The target was the AP-2 complex subunit sigma.

Target sequence: MIRFILIQNRAGKTRLAKWYMQFDDDEKQKLIEEVHAVVTVRDAKHTNFVEFRNFKIIYRRYAGLYFCICVDVTDNNLAYLEAIHNFVEVLNEYFHNVCELDLVFNFYKVYTVVDEMFLAGERSGLQTGHFSTRILILRSHDVVIDAECGLALSC

Starting minibinder sequence: SRLEELYEPFVAQLKIARDMLEEYRAALAAGEGDPEATIRDIARLEEGIREFERIIEEIRRAMAQ

Predicted complex (target, then binder):
């Protein structure tokens, strides 16, 4: 089960946060700081998963950003590593070379992709072999922009 | 309150954008990274922030109706 998803820069500043458990604001900030501390000290020799409290963090670095997923210790490492890669690939298709500014100014599209890929805190298609079908749905999914929200958020 | 559901995410995102702008300005001042790319990104951040401010004000006015 996914506990949270974080995208942070090297300084630990948040670009995206999705919480699948209820955490108060003080705990959210503490978690953000702790995730930053454990992932940024690691180098290419280390695996892309690390113990984190009673959970684990699965992460990948793409340019200046760390894509981090906190999951149960019993969850499959390689499946979530592939999920991070696929998420970035979907974003690249949407934004034609996604950049950090796209995450900020097109946040509603980005969070829509997160919600479609990681439905209800569960890895979509990763546990049941639905992986390819879920990715196809996301790739074919038209962004439904609320009339009040649908204006001019592209970079 | 559909307008409130739109309003709060935009306000939160504006804060993130303003923090990011300050990070990019600090990096430029420190001579970090590619200065031409950073200047270009600062201009994009400034424009995007102005657009978010417009959207938030439009939502605020609509909520006051």
């Amino acid at each position: 089960m996914i506990r949270f998803i974080l995208i942070q820069n090297r300084a630990g500043k948040t670009r995206l946060a999705k919480w699948y458990m209820q955490f108060d604001d003080d705990e959210k900030q503490k978690l953000i700081e702790e995730v930053h501390a454990v992932v940024t000290v690691r180098d290419a020799k280390h695996t892309n998963f690390v113990e984190f409290r009673n959970f684990k963090i699965i992460y990948r670095r793409y340019a200046g950003l760390y894509f981090c997923i906190c999951v149960d210790v019993t969850d499959n490492n390689l499946a979530y590593l592939e999920a991070i890669h696929n998420f970035v690939e979907v974003l690249n298709e949407y934004f034609h070379n996604v950049c950090e500014l796209d995450l900020v100014f097109n946040f509603y599209k980005v969070y829509t992709v997160v919600d479609e890929m990681f439905l209800a805190g569960e890895r979509s298609g990763l546990q049941t072999g639905h992986f390819s079908t879920r990715i196809l749905i996301l790739r074919s999914h038209d962004v439904v922009i609320d009339a009040e929200c649908g204006l001019a958020l592209s970079c | 309150s559909r307008l409130e559901e739109l309003y709060e995410p935009f306000v939160a995102q504006l804060k993130i954008a303003r923090d990011m702008l300050e990070e990019y300005r600090a990096a430029l001042a420190a001579g970090e990274g590619d200065p031409e790319a950073t200047i270009r990104d600062i201009a994009r951040l400034e424009e995007g922030i102005r657009e978010f401010e417009r959207i938030i004000e439009e939502i605020r006015r609509a909520m006051a109706q």

All structures and outcomes described here were predicted by a model, and none was measured experimentally.

## Round 1: Y24Q and F52I

Y24Q in binder helix 1 and F52I in helix 2 decreased predicted affinity relative to the starting design, which remained the baseline. Y24 had hydrogen-bonded to target E100 and rested against L101, while F52 had met the target's F105 and F107. Neither smaller replacement held a contact, and the binder shifted, separating its P9 from target F107.

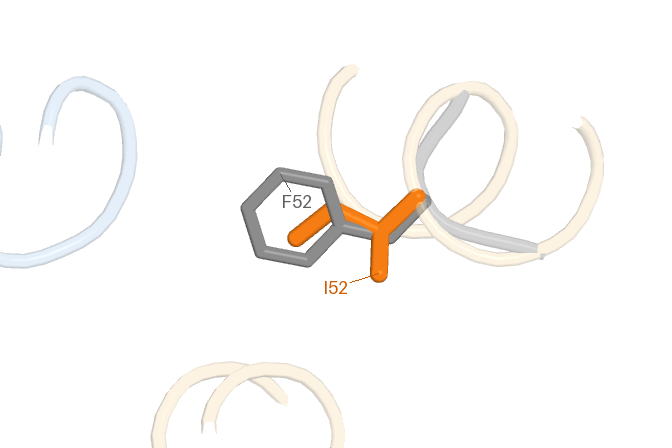
F52I is shown with the old binder overlaid on the new pose, the old side chain gray and the new orange; target residues, blue in other close-ups, are too distant to appear. The close-ups each come from a single predicted structure, whose polar contacts are dashed; the text follows the consensus of the predictions, so the two can differ.

## Round 2: A26E and F52I

Pairing F52I with A26E in helix 1 was predicted to impair binding. A26 had made no consistent target contact, and the variant could not be placed reliably. Loss of the aromatic ring against target F105 and F107 was a plausible cause, although the added charge could also have contributed.

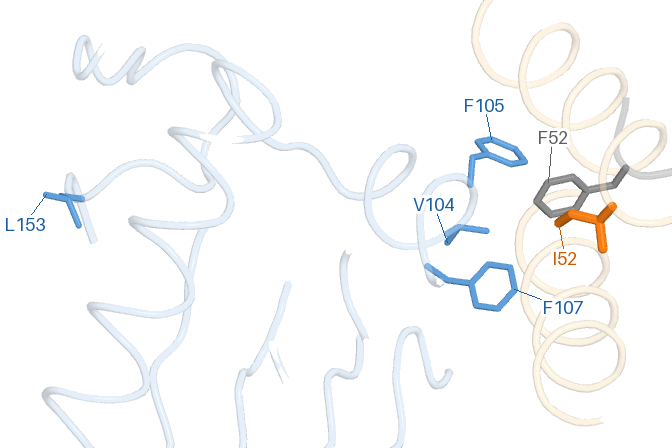
F52I is shown with target V104, F105, F107 and L153.

## Round 3: Q13L and I49F

With Q13L in helix 1 and I49F in helix 2, the design was far less likely to bind, by the model. Q13 had hydrogen-bonded to the backbone of target V104 and lain against F107, whereas I49 had only grazed target F105. No dependable pose emerged, but a leucine side chain cannot supply that hydrogen bond.

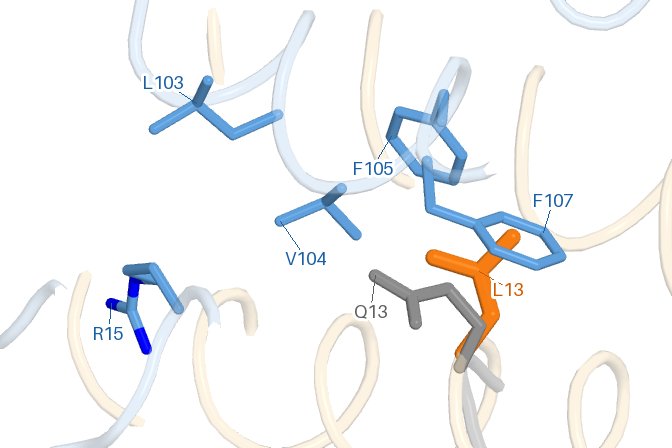
Q13L is overlaid on the earlier pose, near target V104, F105 and F107.

## Round 4: F10V and Q13W

The helix 1 swaps F10V and Q13W were predicted to strongly destabilize the complex. Both original residues had touched target F107, and the variant's placement was uncertain. Valine offers less nonpolar surface than phenylalanine, and bulky tryptophan may have been unable to reproduce glutamine's bond to the target backbone.

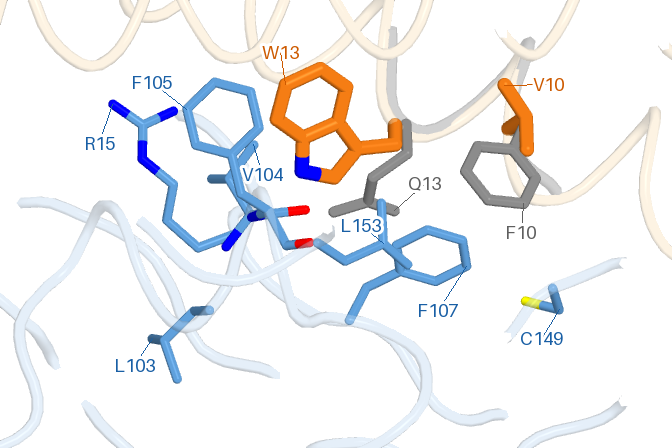
Q13W and F10V are overlaid on the earlier pose, with nearby target residues including V104 and F107.

## Round 5: F10L and L45W

Predicted affinity decreased with F10L in helix 1 and L45W in helix 2. F10 had contacted target F107, and L45 had sat against target L101 and F105. Tryptophan may have been too large for the latter site, but the model gave no trustworthy arrangement in which to check this.

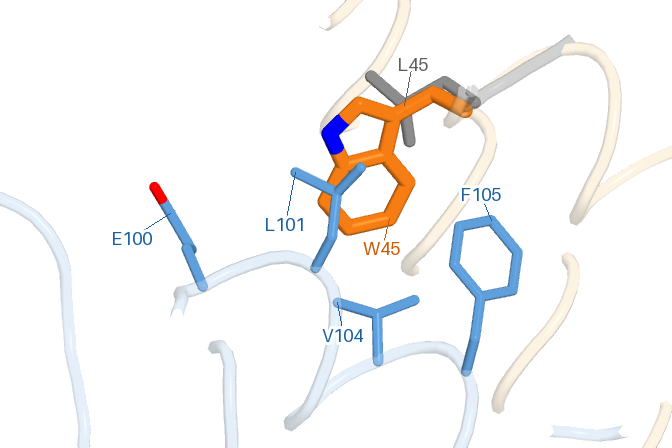
L45W is superimposed on the earlier pose beside target E100, L101, V104 and F105.

## Round 6: P9M and F10Y

The adjacent helix 1 swaps P9M and F10Y were predicted to improve binding, and both entered the baseline. M9 kept proline's contact with target F107 and also reached Y108, while Y10 preserved an aromatic ring against F107. Methionine's longer nonpolar side chain and greater helix preference may have helped, but neither swap was tested alone.

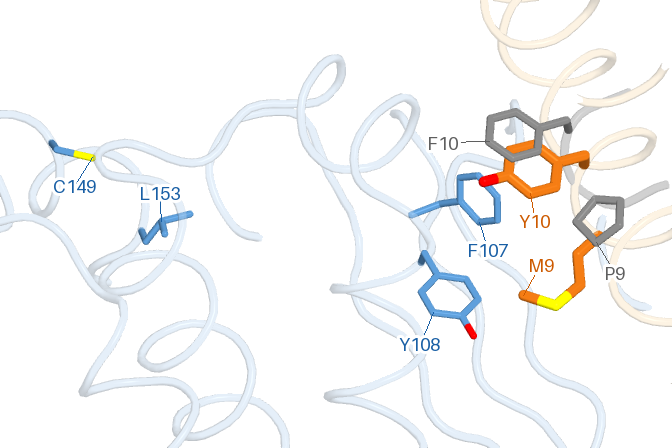
F10Y and P9M are shown with target F107, Y108, C149 and L153.

## Round 7: M9F and M20W

M9F and M20W, both in helix 1, were predicted to be highly deleterious. M9 had lain against target F107 and Y108, and M20 against target R15, E100 and L101. The new contacts could not be established. Rigid rings may have fitted one or both surfaces less readily than flexible methionine.

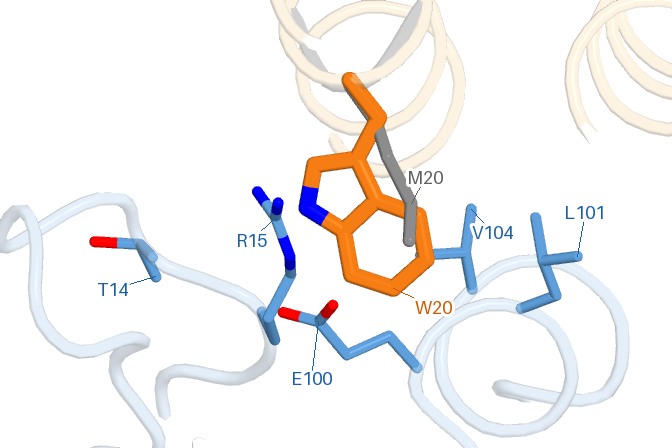
M20W is overlaid on the earlier pose among target T14, R15, E100, L101 and V104.

## Round 8: M20Y and F52N

Combining M20Y in helix 1 with F52N in helix 2 sharply decreased predicted affinity. The binder's position was left unresolved. Small, polar asparagine was probably a poor substitute for F52 against target V104, F105 and F107, and tyrosine may have crowded the site near target R15, E100 and L101.

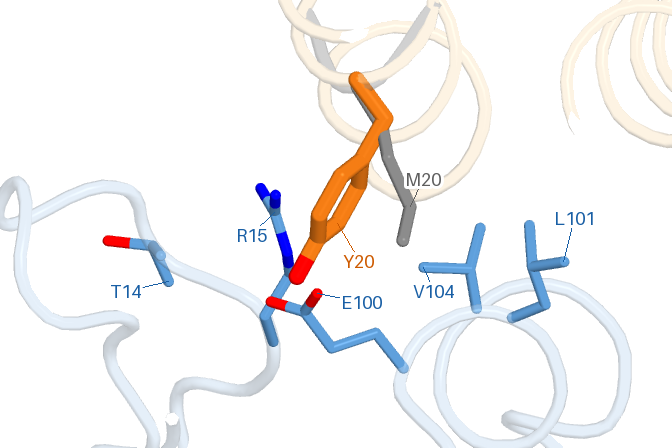
M20Y is superimposed on the earlier pose with target T14, R15, E100, L101 and V104.

## Round 9: A17V and L45F

A17V in helix 1 and L45F in helix 2 were predicted to destabilize the complex. Both positions kept their target partners: F105 for V17, and L101 and F105 for F45. However, binder I16 lost target R15 and V104, and binder M20 exchanged L101 for V104, suggesting that the added bulk disturbed neighboring packing.

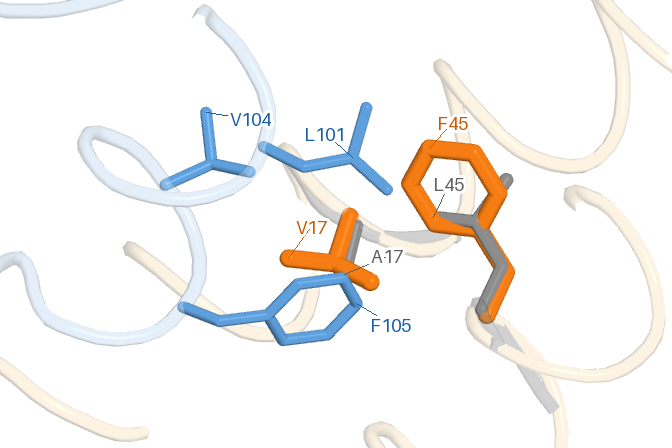
L45F and A17V are shown near target L101, V104 and F105, with the old binder aligned to the new pose.

## Round 10: E23P and E58N

E23P in helix 1 and E58N in helix 2 made the design more likely to bind, by the model, and both were carried forward. P23 gave up glutamate's contacts with the target: a hydrogen bond to N9, packing against K13 and a salt bridge with R15. Position 58, previously unengaged, now touched target L151.

The binder also moved, so that its R44 formed a salt bridge with target D102 and its M20 reached V104, while its I16 left R15. This repositioning may have outweighed the lost polar contacts and the usual cost of proline in a helix.

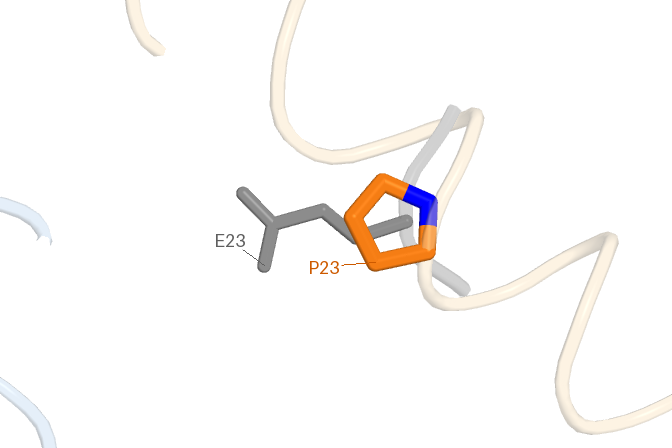
E23P is shown with the old binder aligned to the new pose and no target residue near enough to draw.

## Round 11: D41E and F52T

The helix 2 swaps D41E and F52T were predicted to impair binding severely. D41 had rested on target L101, which E41 only brushed. T52 lost target F107 and scarcely reached F105, and binder N58 parted from target L151. Threonine was probably too short to replace the aromatic packing, although its effect was not isolated.

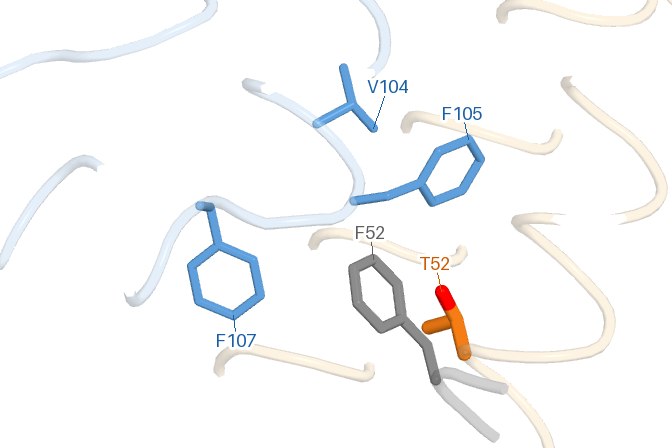
F52T is shown beside target V104, F105 and F107.

## Round 12: A17I and A37R

Predicted affinity increased with A17I in helix 1 and A37R in helix 2, and this variant became the baseline. Alanine had reached only target F105, whereas isoleucine also met V104. Position 37 stayed off the interface. In the shifted pose, binder R44 gained target F105, while binder I16 and N58 lost V104 and L151, respectively. Fuller hydrophobic packing by I17 was a plausible explanation, though R37 may have contributed indirectly.

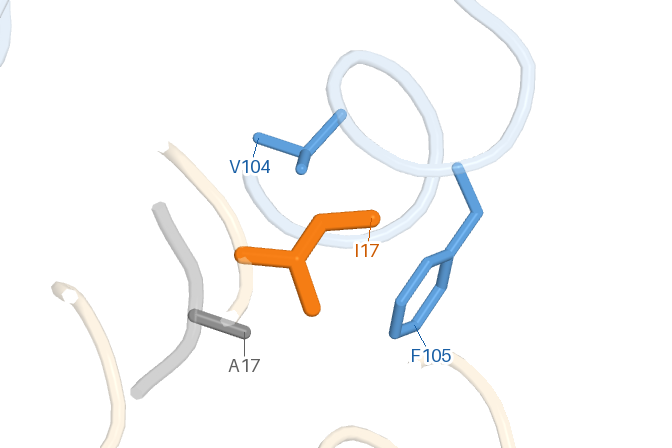
A17I is shown with target V104 and F105.

## Round 13: Y10W and E51N

Y10W in helix 1 and E51N in helix 2 were predicted to be neutral and were not retained. Tryptophan contacted target F107 as tyrosine had, and position 51 had no regular partner in either design. Position 10 appeared to accept a larger aromatic ring.

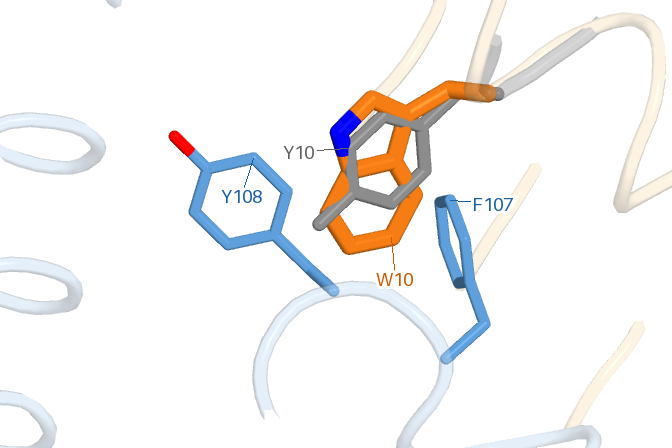
Y10W is shown near target F107 and Y108, with the old binder overlaid on the new pose.

## Round 14: S1G and E36A

S1G in the N-terminal loop and E36A in helix 2 left predicted affinity essentially unchanged, so the baseline stood. Neither position engaged the target consistently before or after the swaps, which probably explained the lack of effect.

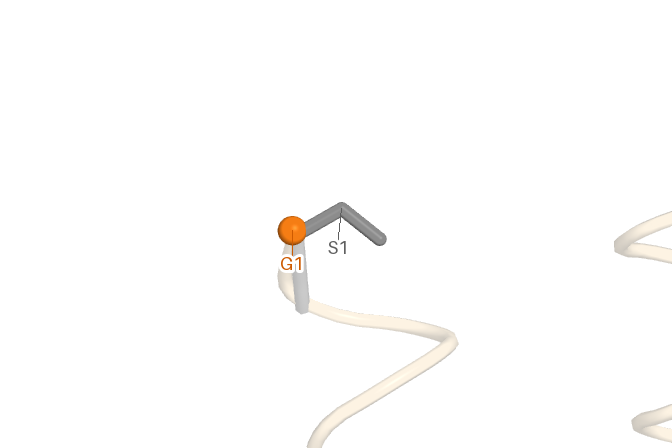
S1G is shown with the old binder superimposed on the new pose and no target residue within drawing range.

## Round 15: Y10W and R37Q

With Y10W in helix 1 and R37Q in helix 2, the design was about as likely to bind, by the model, and neither swap was kept. The binder shifted, and W10 touched target Y108 as well as F107, while position 37 remained unengaged. The added contact brought no evident net benefit.

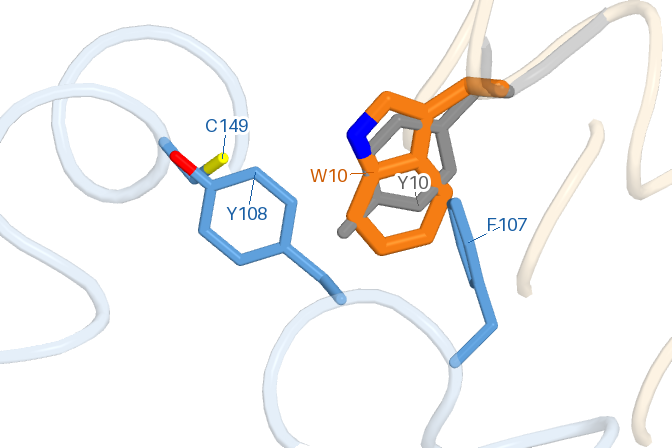
Y10W is shown near target F107, Y108 and C149, with the old binder aligned to the new pose.

## Round 16: Q13I and R44W

Q13I in helix 1 and R44W in helix 2 were predicted to destabilize the complex greatly. R44 had lain along target L101 and F105 while pairing with D102. No reliable pose was obtained, but isoleucine cannot form Q13's hydrogen bond to target V104, and tryptophan cannot form a salt bridge. Either loss could have been costly.

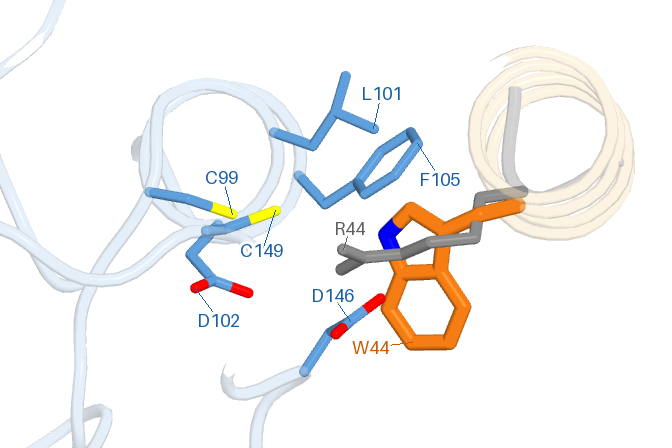
R44W is overlaid on the earlier pose near target residues including L101, D102 and F105.

## Round 17: I17M and R40A

The pair I17M in helix 1 and R40A in helix 2 was predicted to be deleterious. M17 retained isoleucine's target partners, V104 and F105, and position 40 had no lasting contact in either design. The contacts did not explain the result.

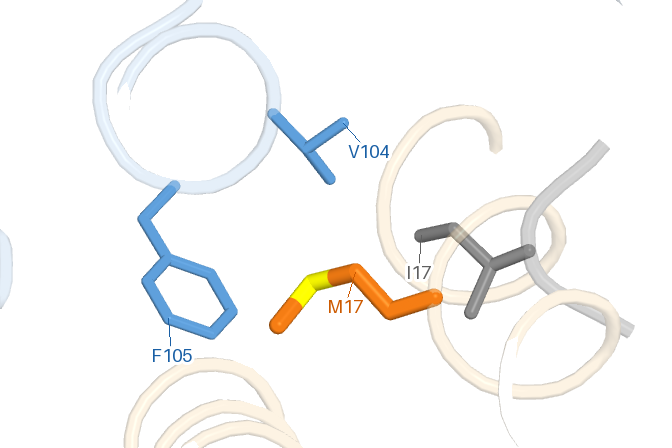
I17M is shown beside target V104 and F105.

## Round 18: R40H and R44Y

Predicted affinity decreased steeply with R40H and R44Y in helix 2. Position 40 remained off the interface as the binder shifted. Y44 still lay against target L101 and F105, but a hydrogen bond replaced the salt bridge to D102. This suggested that positive charge mattered at position 44, although R40 had also been removed in the preceding unfavorable round.

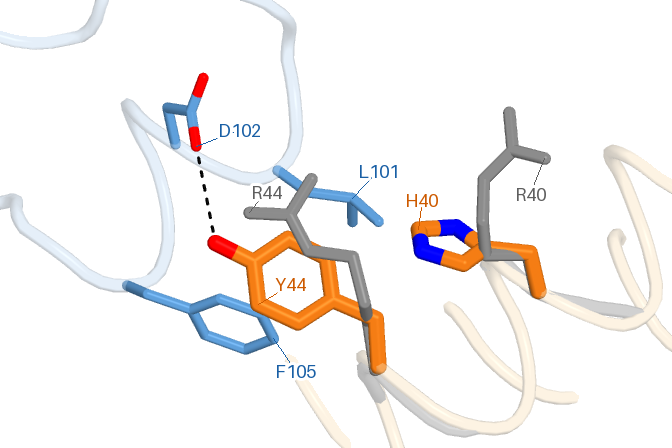
R44Y and R40H are shown with target L101, D102 and F105, and the old binder is overlaid on the new pose.

## Round 19: Q13R and I17V

The helix 1 swaps Q13R and I17V made the design much less likely to bind, by the model. R13 touched target V104 and F107, but its hydrogen bond went to the backbone of target R15 instead of V104. V17 kept target F105 and lost V104, and in the altered pose binder M20 lost target E100. The redirected bond and the reduced packing may both have contributed.

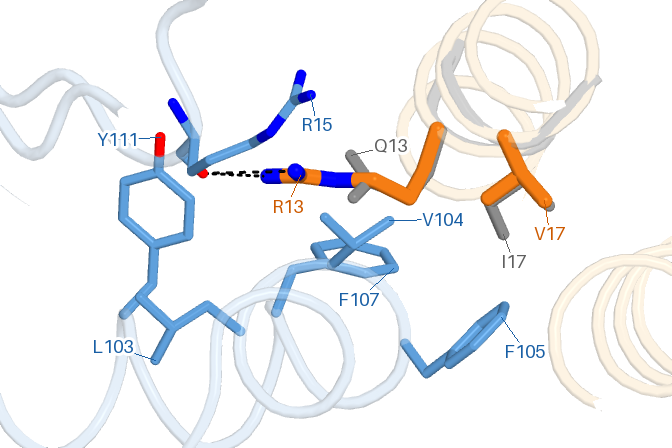
Q13R and I17V are shown near target R15, V104, F105 and F107, with the old binder aligned to the new pose.

## Final design and target preferences

The best design came from round 12 and carried P9M, F10Y, A17I, E23P, A37R and E58N. Its predicted affinity was greatly increased over that of the starting design, and its interface was modelled with confidence.

Final sequence: SRLEELYEMYVAQLKIIRDMLEPYRAALAAGEGDPERTIRDIARLEEGIREFERIIENIRRAMAQ

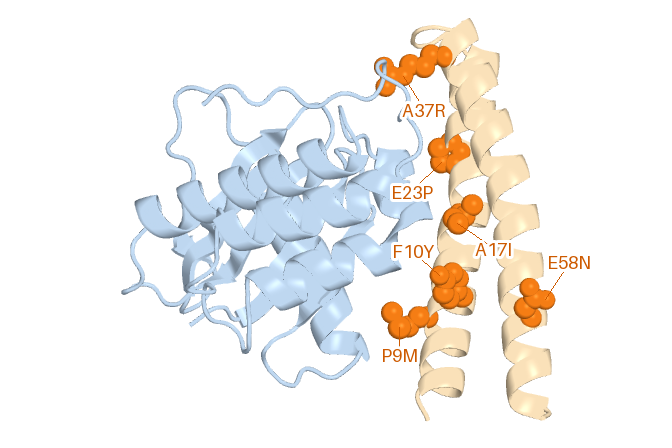
The final complex is shown with the target pale blue, the binder pale orange and side chains that differ from the start as orange spheres.

The predictions favored a binder that covered the target's hydrophobic L101, V104, F105, F107 and Y108. On helix 1, this meant flexible M9 against F107 and Y108, an aromatic residue at position 10 against F107, branched I17 against V104 and F105, and M20 across target R15, E100, L101 and V104. On helix 2, it meant medium-sized L45 against L101 and F105, and aromatic F52 against F105 and F107. Binder L6 and D41 added contacts with Y108 and L101, respectively. The favored polar anchors were binder Q13, bonded to the V104 backbone, and binder R44, paired with target D102.

Because every swap came with a partner, these preferences were inferences. Within that limit, the predictions argued against replacing the binder's Q13 or R44, removing the ring at position 10 or 52, or introducing bulky aromatics at position 20 or 45. The swaps tried at noncontacting positions 1, 36, 37 and 51 were tolerated, whereas both variants lacking R40 had decreased predicted affinity.